Q: The target is a bacterial four-helix bundle protein: MNDLKDRTKKFALDVIRLCAQFPKSPEFQIITRQLMRSATSVAANYRAACRGKSKADFISKLSTVEEEADESLLWLEMLIELSQKAIPELRRLENEAQQLVAIMVSSKKTARGGDKGRP

The starting binder is an antibody Fv: VH: QVQLVQSGAEVKKPGSSVKVSCKASGYTFRRLFISWVRQAPGQGLEYLGIIIFLRGFENYNEKFKGRVTITADKSTSTAYMELSSLRSEDTAVYYCARTNGRRSFMRSAFDVWGQGTMVTVSS VL: DVVMTQSPLSLPVTLGQPASISCRSSQSLYSGWIKYHPYWFQQRPGQSPRRLIYENSKRSSGVPDRFSGSGSGTDFTLKISRVEAEDVGVYYCMQANPLRVTFGQGTKLEIK

Predicted complex (target, then binder):
Amino acid sequence: MNDLKDRTKKFALDVIRLCAQFPKSPEFQIITRQLMRSATSVAANYRAACRGKSKADFISKLSTVEEEADESLLWLEMLIELSQKAIPELRRLENEAQQLVAIMVSSKKTARGGDKGRP
Amino acid sequence: QVQLVQSGAEVKKPGSSVKVSCKASGYTFRRLFISWVRQAPGQGLEYLGIIIFLRGFENYNEKFKGRVTITADKSTSTAYMELSSLRSEDTAVYYCARTNGRRSFMRSAFDVWGQGTMVTVSS
Amino acid sequence: DVVMTQSPLSLPVTLGQPASISCRSSQSLYSGWIKYHPYWFQQRPGQSPRRLIYENSKRSSGVPDRFSGSGSGTDFTLKISRVEAEDVGVYYCMQANPLRVTFGQGTKLEIK
């Protein structure tokens, strides 16, 4: 059983650690600031979704998580394209962001279908 | 094929503002990037700034910070560029150009341009 | 910001002859941590700019193979192997990071 609260928190922390490795030049600073904001928002909004009061509220909050994960993916893709150095952690976190987007799409689909309790 | 369609020409007085629109026809993408570039008569191209439709993130050329505002309406796939406190030096053709954020940024940068909008600032 | 400096600013060329346009960046586009990619645009009289070359040397779709881009460090070149009448216009180099963009001054290509 995957605990997505823990997984999204780990994603946010791993992104923060990654961003600390980049130079402080304006090009990287603009992107890394946005990435840290969106990645921490993934974790915070997923936690809020878990406290959802209705099916509609849950689905709405998962849509926010999906958007923030997709934005994180955008910034990770930009860092990969802009960087001269190969950084395996960039690729790993790009893949994780992509998976989190897919998980949110699937979770919303399940919640809409009325299927019983399969998070 | 994607097209960028801009609003029509404008004649403005000094001190006023102008708002130019740029509609991406053919599809809507939340990861669409619209950049704004201007060209004064007989002059070169000058970058103004960019907006990313996903979250309305904007970034501006420092030269124009405080006078230029770039916004987007995701529901209509339309970007807007507003330039305030107009001067005669702002007379130019204003272009929008896209980068497709669903593909490589380097490959797709500025790959489609609008037809341009002439803005004339005169008394 | 990176400054892009073109030369020549005016380039009269005889039909069928080669043309070469230089662009120099104020700092290396391939040094350090970051990649800045040079691009080339063509603007025919009365038209919007059209992208010719992306990522230094790659031709955009529909661009004839007589156009080529090359260079490294601070020095970049657009070459036209055999100038045709339709090539009249202004050519711009650009360094592209979609968030921080600068253009060269432009080179006006004319037929003698």

How does it sit?

A: Its heavy chain (HC) lays hydrophobic side chains against target L74, W75 and M78, with arginines meeting nearby acidic residues. Its light chain (LC) reaches the regions around target E27 and Q84. Numbering is sequential along each chain. All structures and outcomes here are computed predictions, with no experimental confirmation.

Q: The starting design is our incumbent, the one to beat. HC F57 rests against target Q34 and W75. Would the HC F57K variant be preferred?

A: No, the incumbent is predicted to bind better. Lysine keeps target Q34, loses W75 and sits near R37, where like charges probably repel.

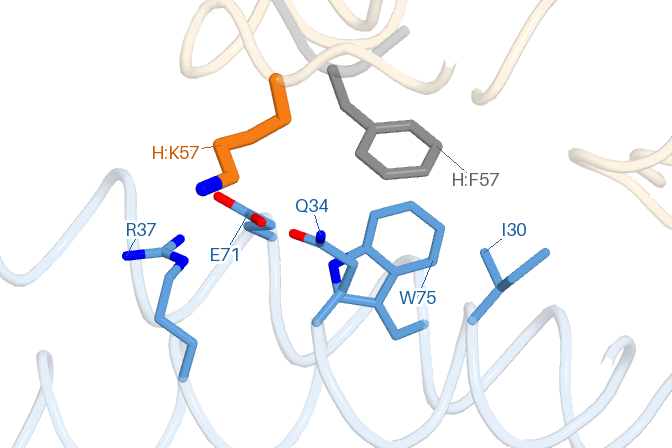
HC F57K, with the old side chain gray, the new one orange, and target I30, Q34, R37, E71 and W75 blue. Dashes in these pictures mark polar contacts in a single prediction; the discussion ignores those that don't recur across predictions.

Q: HC I52 touches target W75. Is HC I52L a gain, a loss or neutral?

A: Neutral in the prediction, so the incumbent stays. Leucine keeps target W75 and adds L74, suggesting that either hydrophobic shape fits.

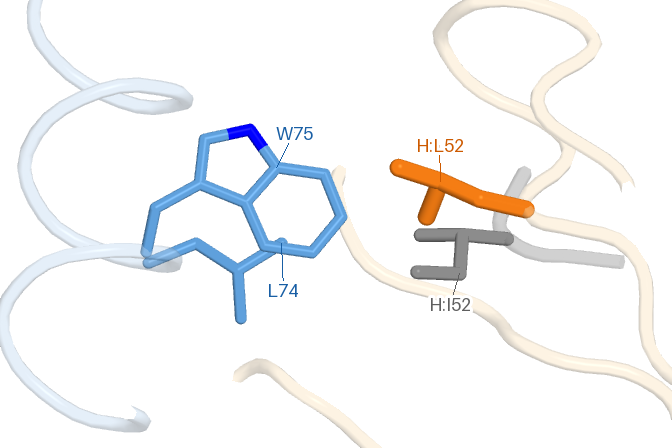
HC I52L beside target L74 and W75.

Q: HC F105 lies against target L74, E77, M78 and E81, with a backbone hydrogen bond to E81. Is binding better with HC F105K?

A: No, it is predicted to be worse. Lysine only grazes target E81, and HC M106 loses target L82. A flexible, charged side chain probably suits this partly hydrophobic patch poorly, despite the nearby acids.

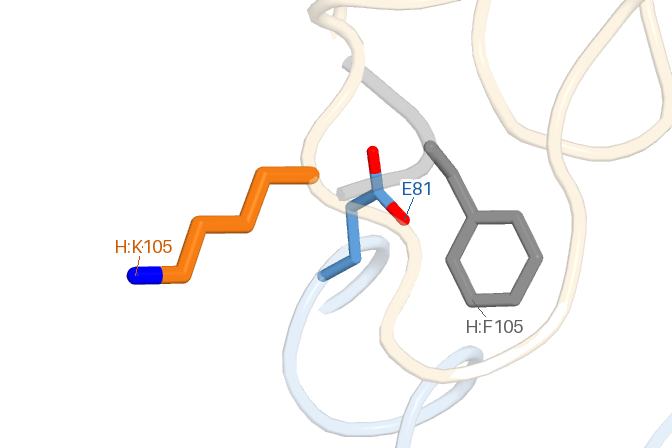
HC F105K near target E81, with the old binder overlaid on the new pose.

Q: LC G32 hydrogen-bonds through its backbone to target Q84. Is the LC G32Q variant stronger or weaker?

A: Neither; predicted binding is about equal. Glutamine loses that bond and merely brushes target Q84 and K85. Neighboring backbone bonds may suffice to hold the loop.

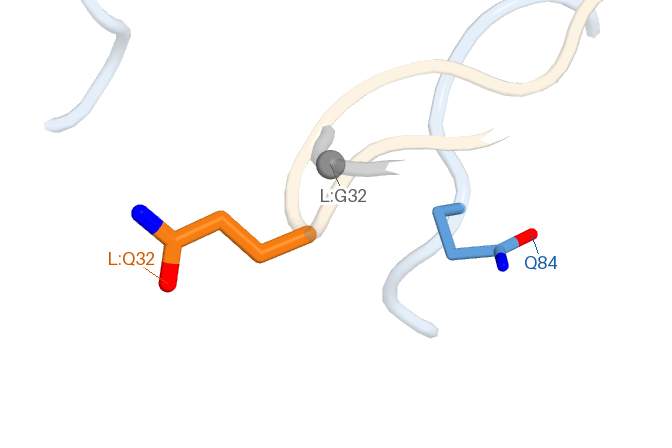
LC G32Q beside target Q84.

Q: The backbone of LC S31 also bonds to target Q84. Would LC S31T be preferred over the incumbent?

A: No, neither is predicted to bind better. The bond survives, plausibly because it needs no particular side chain. HC R55 loses its salt bridge to target E68 at no apparent cost.

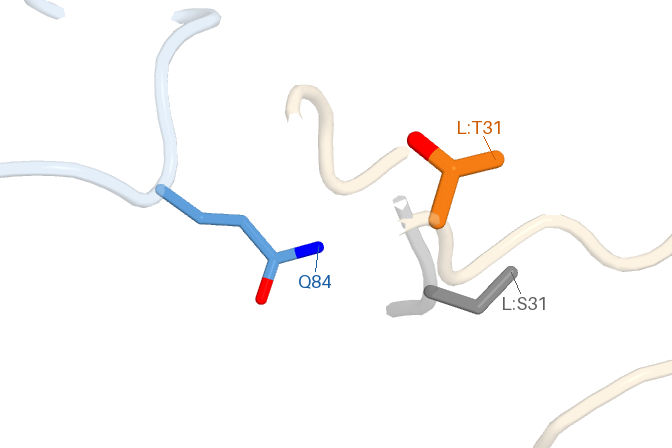
LC S31T beside target Q84.

Q: HC L54 leans on target E71. Is HC L54I a gain, a loss or neutral?

A: Neutral, as modelled. Isoleucine reaches target D70 and L74 as well as E71, while HC M106 loses target L82. The changes may offset each other, so touching more residues locally need not help.

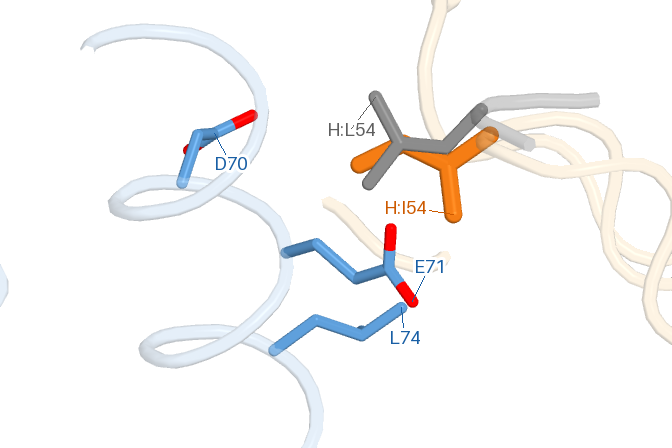
HC L54I with target D70, E71 and L74.

Q: LC W33 spreads over target F22, P23, F28, K85 and I87, and bonds backbone to backbone with Q84. Does LC W33V improve binding?

A: No, it is predicted to stay about the same. Valine retains only target P23 and the backbone bond, suggesting that the large ring contributes less than its footprint implies.

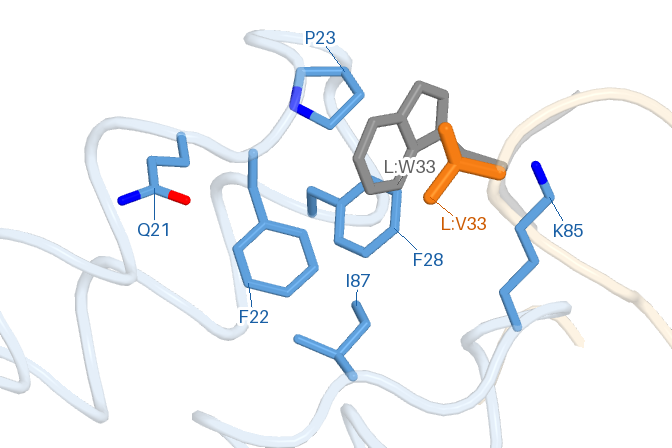
LC W33V with target Q21, F22, P23, F28, K85 and I87.

Q: HC M106 contacts target E81 and L82, and its backbone bonds to E81. Is the HC M106D variant stronger or weaker?

A: Weaker, by prediction. The backbone bond remains, but aspartate gives up the packing and brings negative charge beside target E81. HC F105 also loses contacts, including target M78. Repulsion and lost hydrophobic cover probably both contribute.

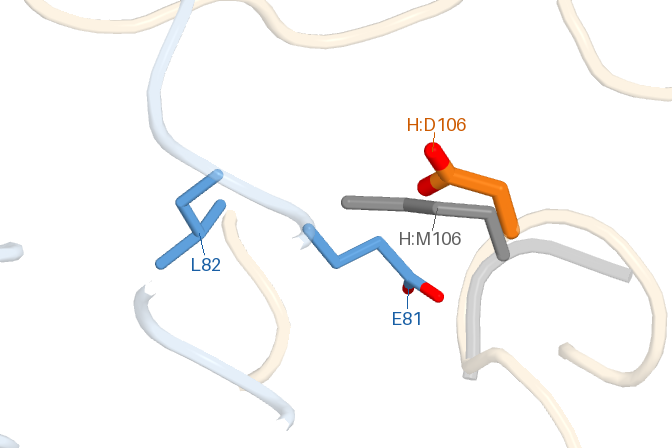
HC M106D beside target E81 and L82.

Q: HC F33 sits against target L74 and M78. Would the HC F33P variant be preferred?

A: No, the incumbent is predicted to bind far better. Proline makes no lasting target contact, and HC F105 loses its backbone bond to target E81. New contacts, including a salt bridge from HC R103 to target E77, do not compensate. Removing the ring likely uncovers the hydrophobic patch, and proline may also distort the backbone.

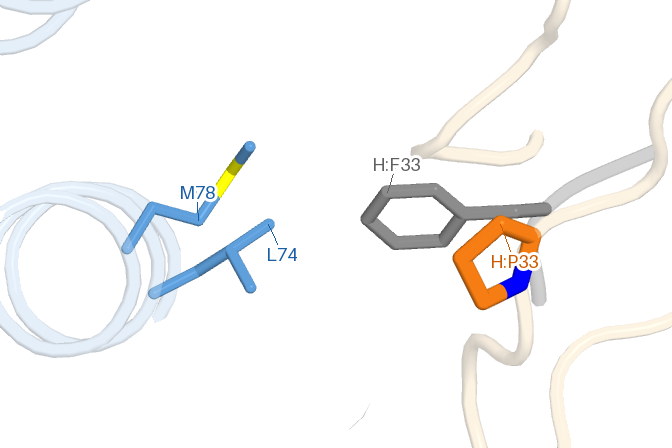
HC F33P with target L74 and M78.

Q: LC R100 lies along target P26 and E27. Is LC R100N a gain, a loss or neutral?

A: The computed effect is neutral. Asparagine has no consistent target contact and the remaining interface holds, so this arginine's packing seems dispensable.

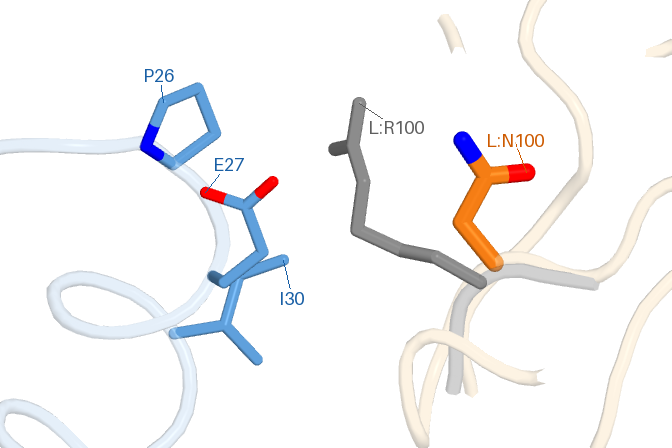
LC R100N with target P26, E27 and I30.

Q: HC R30 forms a salt bridge with target D70. Is binding better with HC R30L?

A: No, it is expected to be about the same. Leucine does not engage the target, but HC R31 still pairs with target D70, which may make the lost bridge redundant.

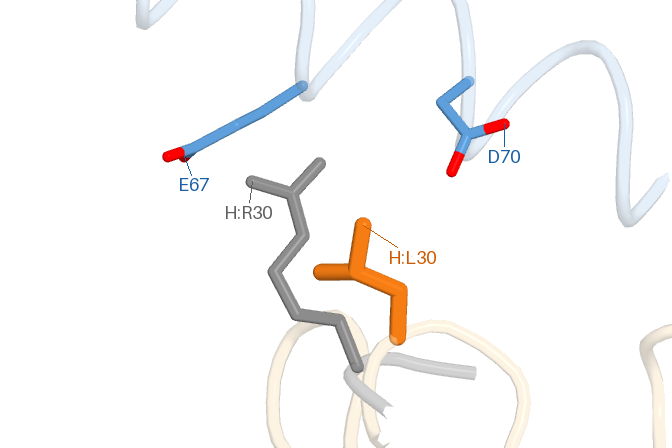
HC R30L with target E67 and D70.

Q: HC S104 hydrogen-bonds to target E81. Does HC S104A make binding stronger or weaker?

A: Weaker in the prediction, leaving the starting design as incumbent. Alanine lacks the hydroxyl and only skims target E81, so the missing hydrogen bond is the likely cause.

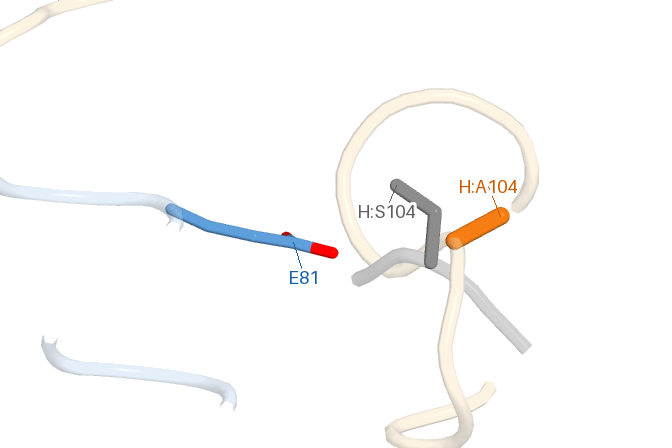
HC S104A beside target E81.

Q: HC E58 has no persistent contact with the target. Would the HC E58T variant be preferred?

A: Yes, it is predicted to bind better and becomes the incumbent. Threonine also stays off the target, but HC R55 trades its salt bridge with target E68 for a hydrogen bond to Q34 and contact with R37. The benefit may come from a shift in the loop, or from removing negative charge when the target face is largely acidic.

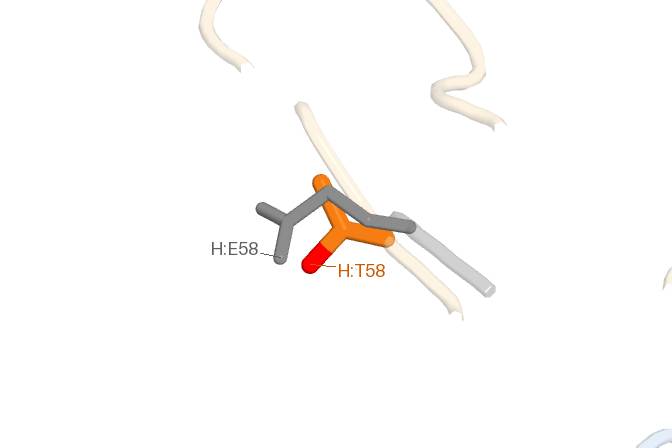
HC E58T, with no target residue close enough to be drawn.

Q: In this incumbent, HC F57 still touches target Q34 and W75. Is adding HC F57V a gain, a loss or neutral?

A: A predicted gain, and the replacement is carried forward. Valine keeps target Q34 and releases W75. HC I52 picks up target W75, HC F33 picks up target M78, and HC R30 bonds to the backbone of target E67, while HC R55 loses its recent contacts. A smaller side chain may let its neighbors settle closer. Lysine here also released target W75, which points to charge as its problem, although that variant lacked HC E58T.

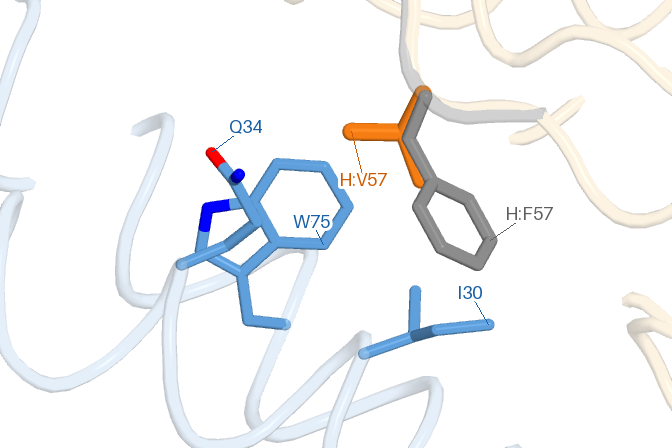
HC F57V with target I30, Q34 and W75, the old binder overlaid on the new pose.

Q: LC V101 makes no stable target contact. Is binding better with LC V101A added?

A: Yes, it is predicted to be better, making this variant the incumbent. Alanine does not engage the target either, and the contacts do not explain the result.

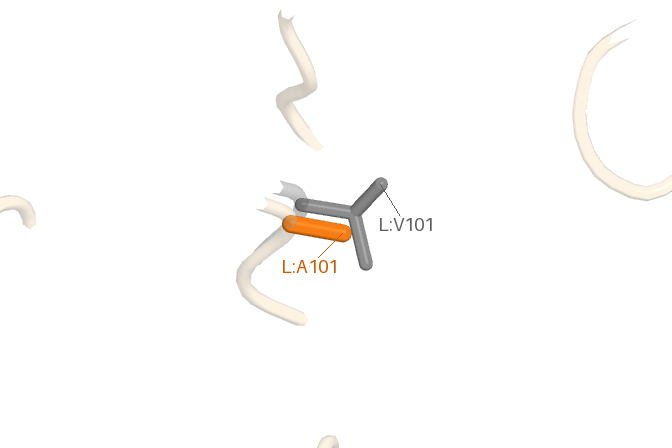
LC V101A, with no target residue near enough to be shown.

Q: Which design is best overall?

A: HC E58T + HC F57V + LC V101A, which is predicted to bind far better than the start and has a confidently modelled interface. Its sequence is: VH: QVQLVQSGAEVKKPGSSVKVSCKASGYTFRRLFISWVRQAPGQGLEYLGIIIFLRGVTNYNEKFKGRVTITADKSTSTAYMELSSLRSEDTAVYYCARTNGRRSFMRSAFDVWGQGTMVTVSS VL: DVVMTQSPLSLPVTLGQPASISCRSSQSLYSGWIKYHPYWFQQRPGQSPRRLIYENSKRSSGVPDRFSGSGSGTDFTLKISRVEAEDVGVYYCMQANPLRATFGQGTKLEIK

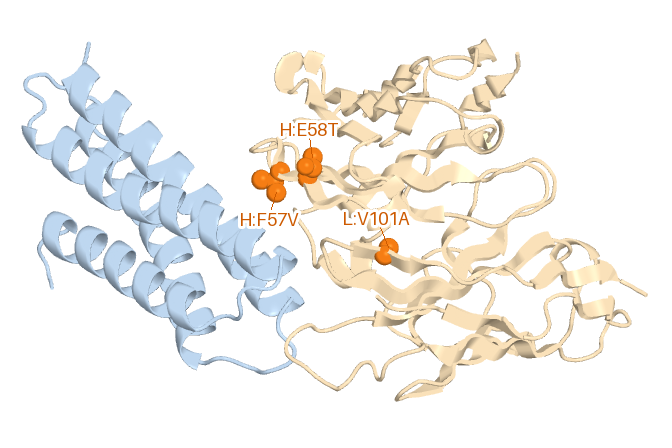
The whole final complex, with the target pale blue, the binder pale orange and side chains that differ from the start as orange spheres.

Q: What does this target want from a binder?

A: The predictions favor hydrophobic cover over target L74 and M78, supplied by the ring of HC F33. At target E81 they favor a hydrogen-bonding side chain at HC 104, alongside backbone bonds from HC 105 and 106. Phenylalanine and methionine at those positions beat the charged replacements tried, although their side-chain packing is absent from the final model.

They also favor a small, uncharged side chain at HC 57, and threonine at HC 58 and alanine at LC 101, both away from direct contact. Leucine or isoleucine serves at HC 52 and 54. The LC loop holding target Q84 through its backbone tolerates individual replacements, as do HC 30 and LC 100.

The changes to avoid are proline at HC 33, lysine at HC 105, loss of the HC S104 hydroxyl, negative charge beside target E81 and added positive charge at HC 57, near target R37.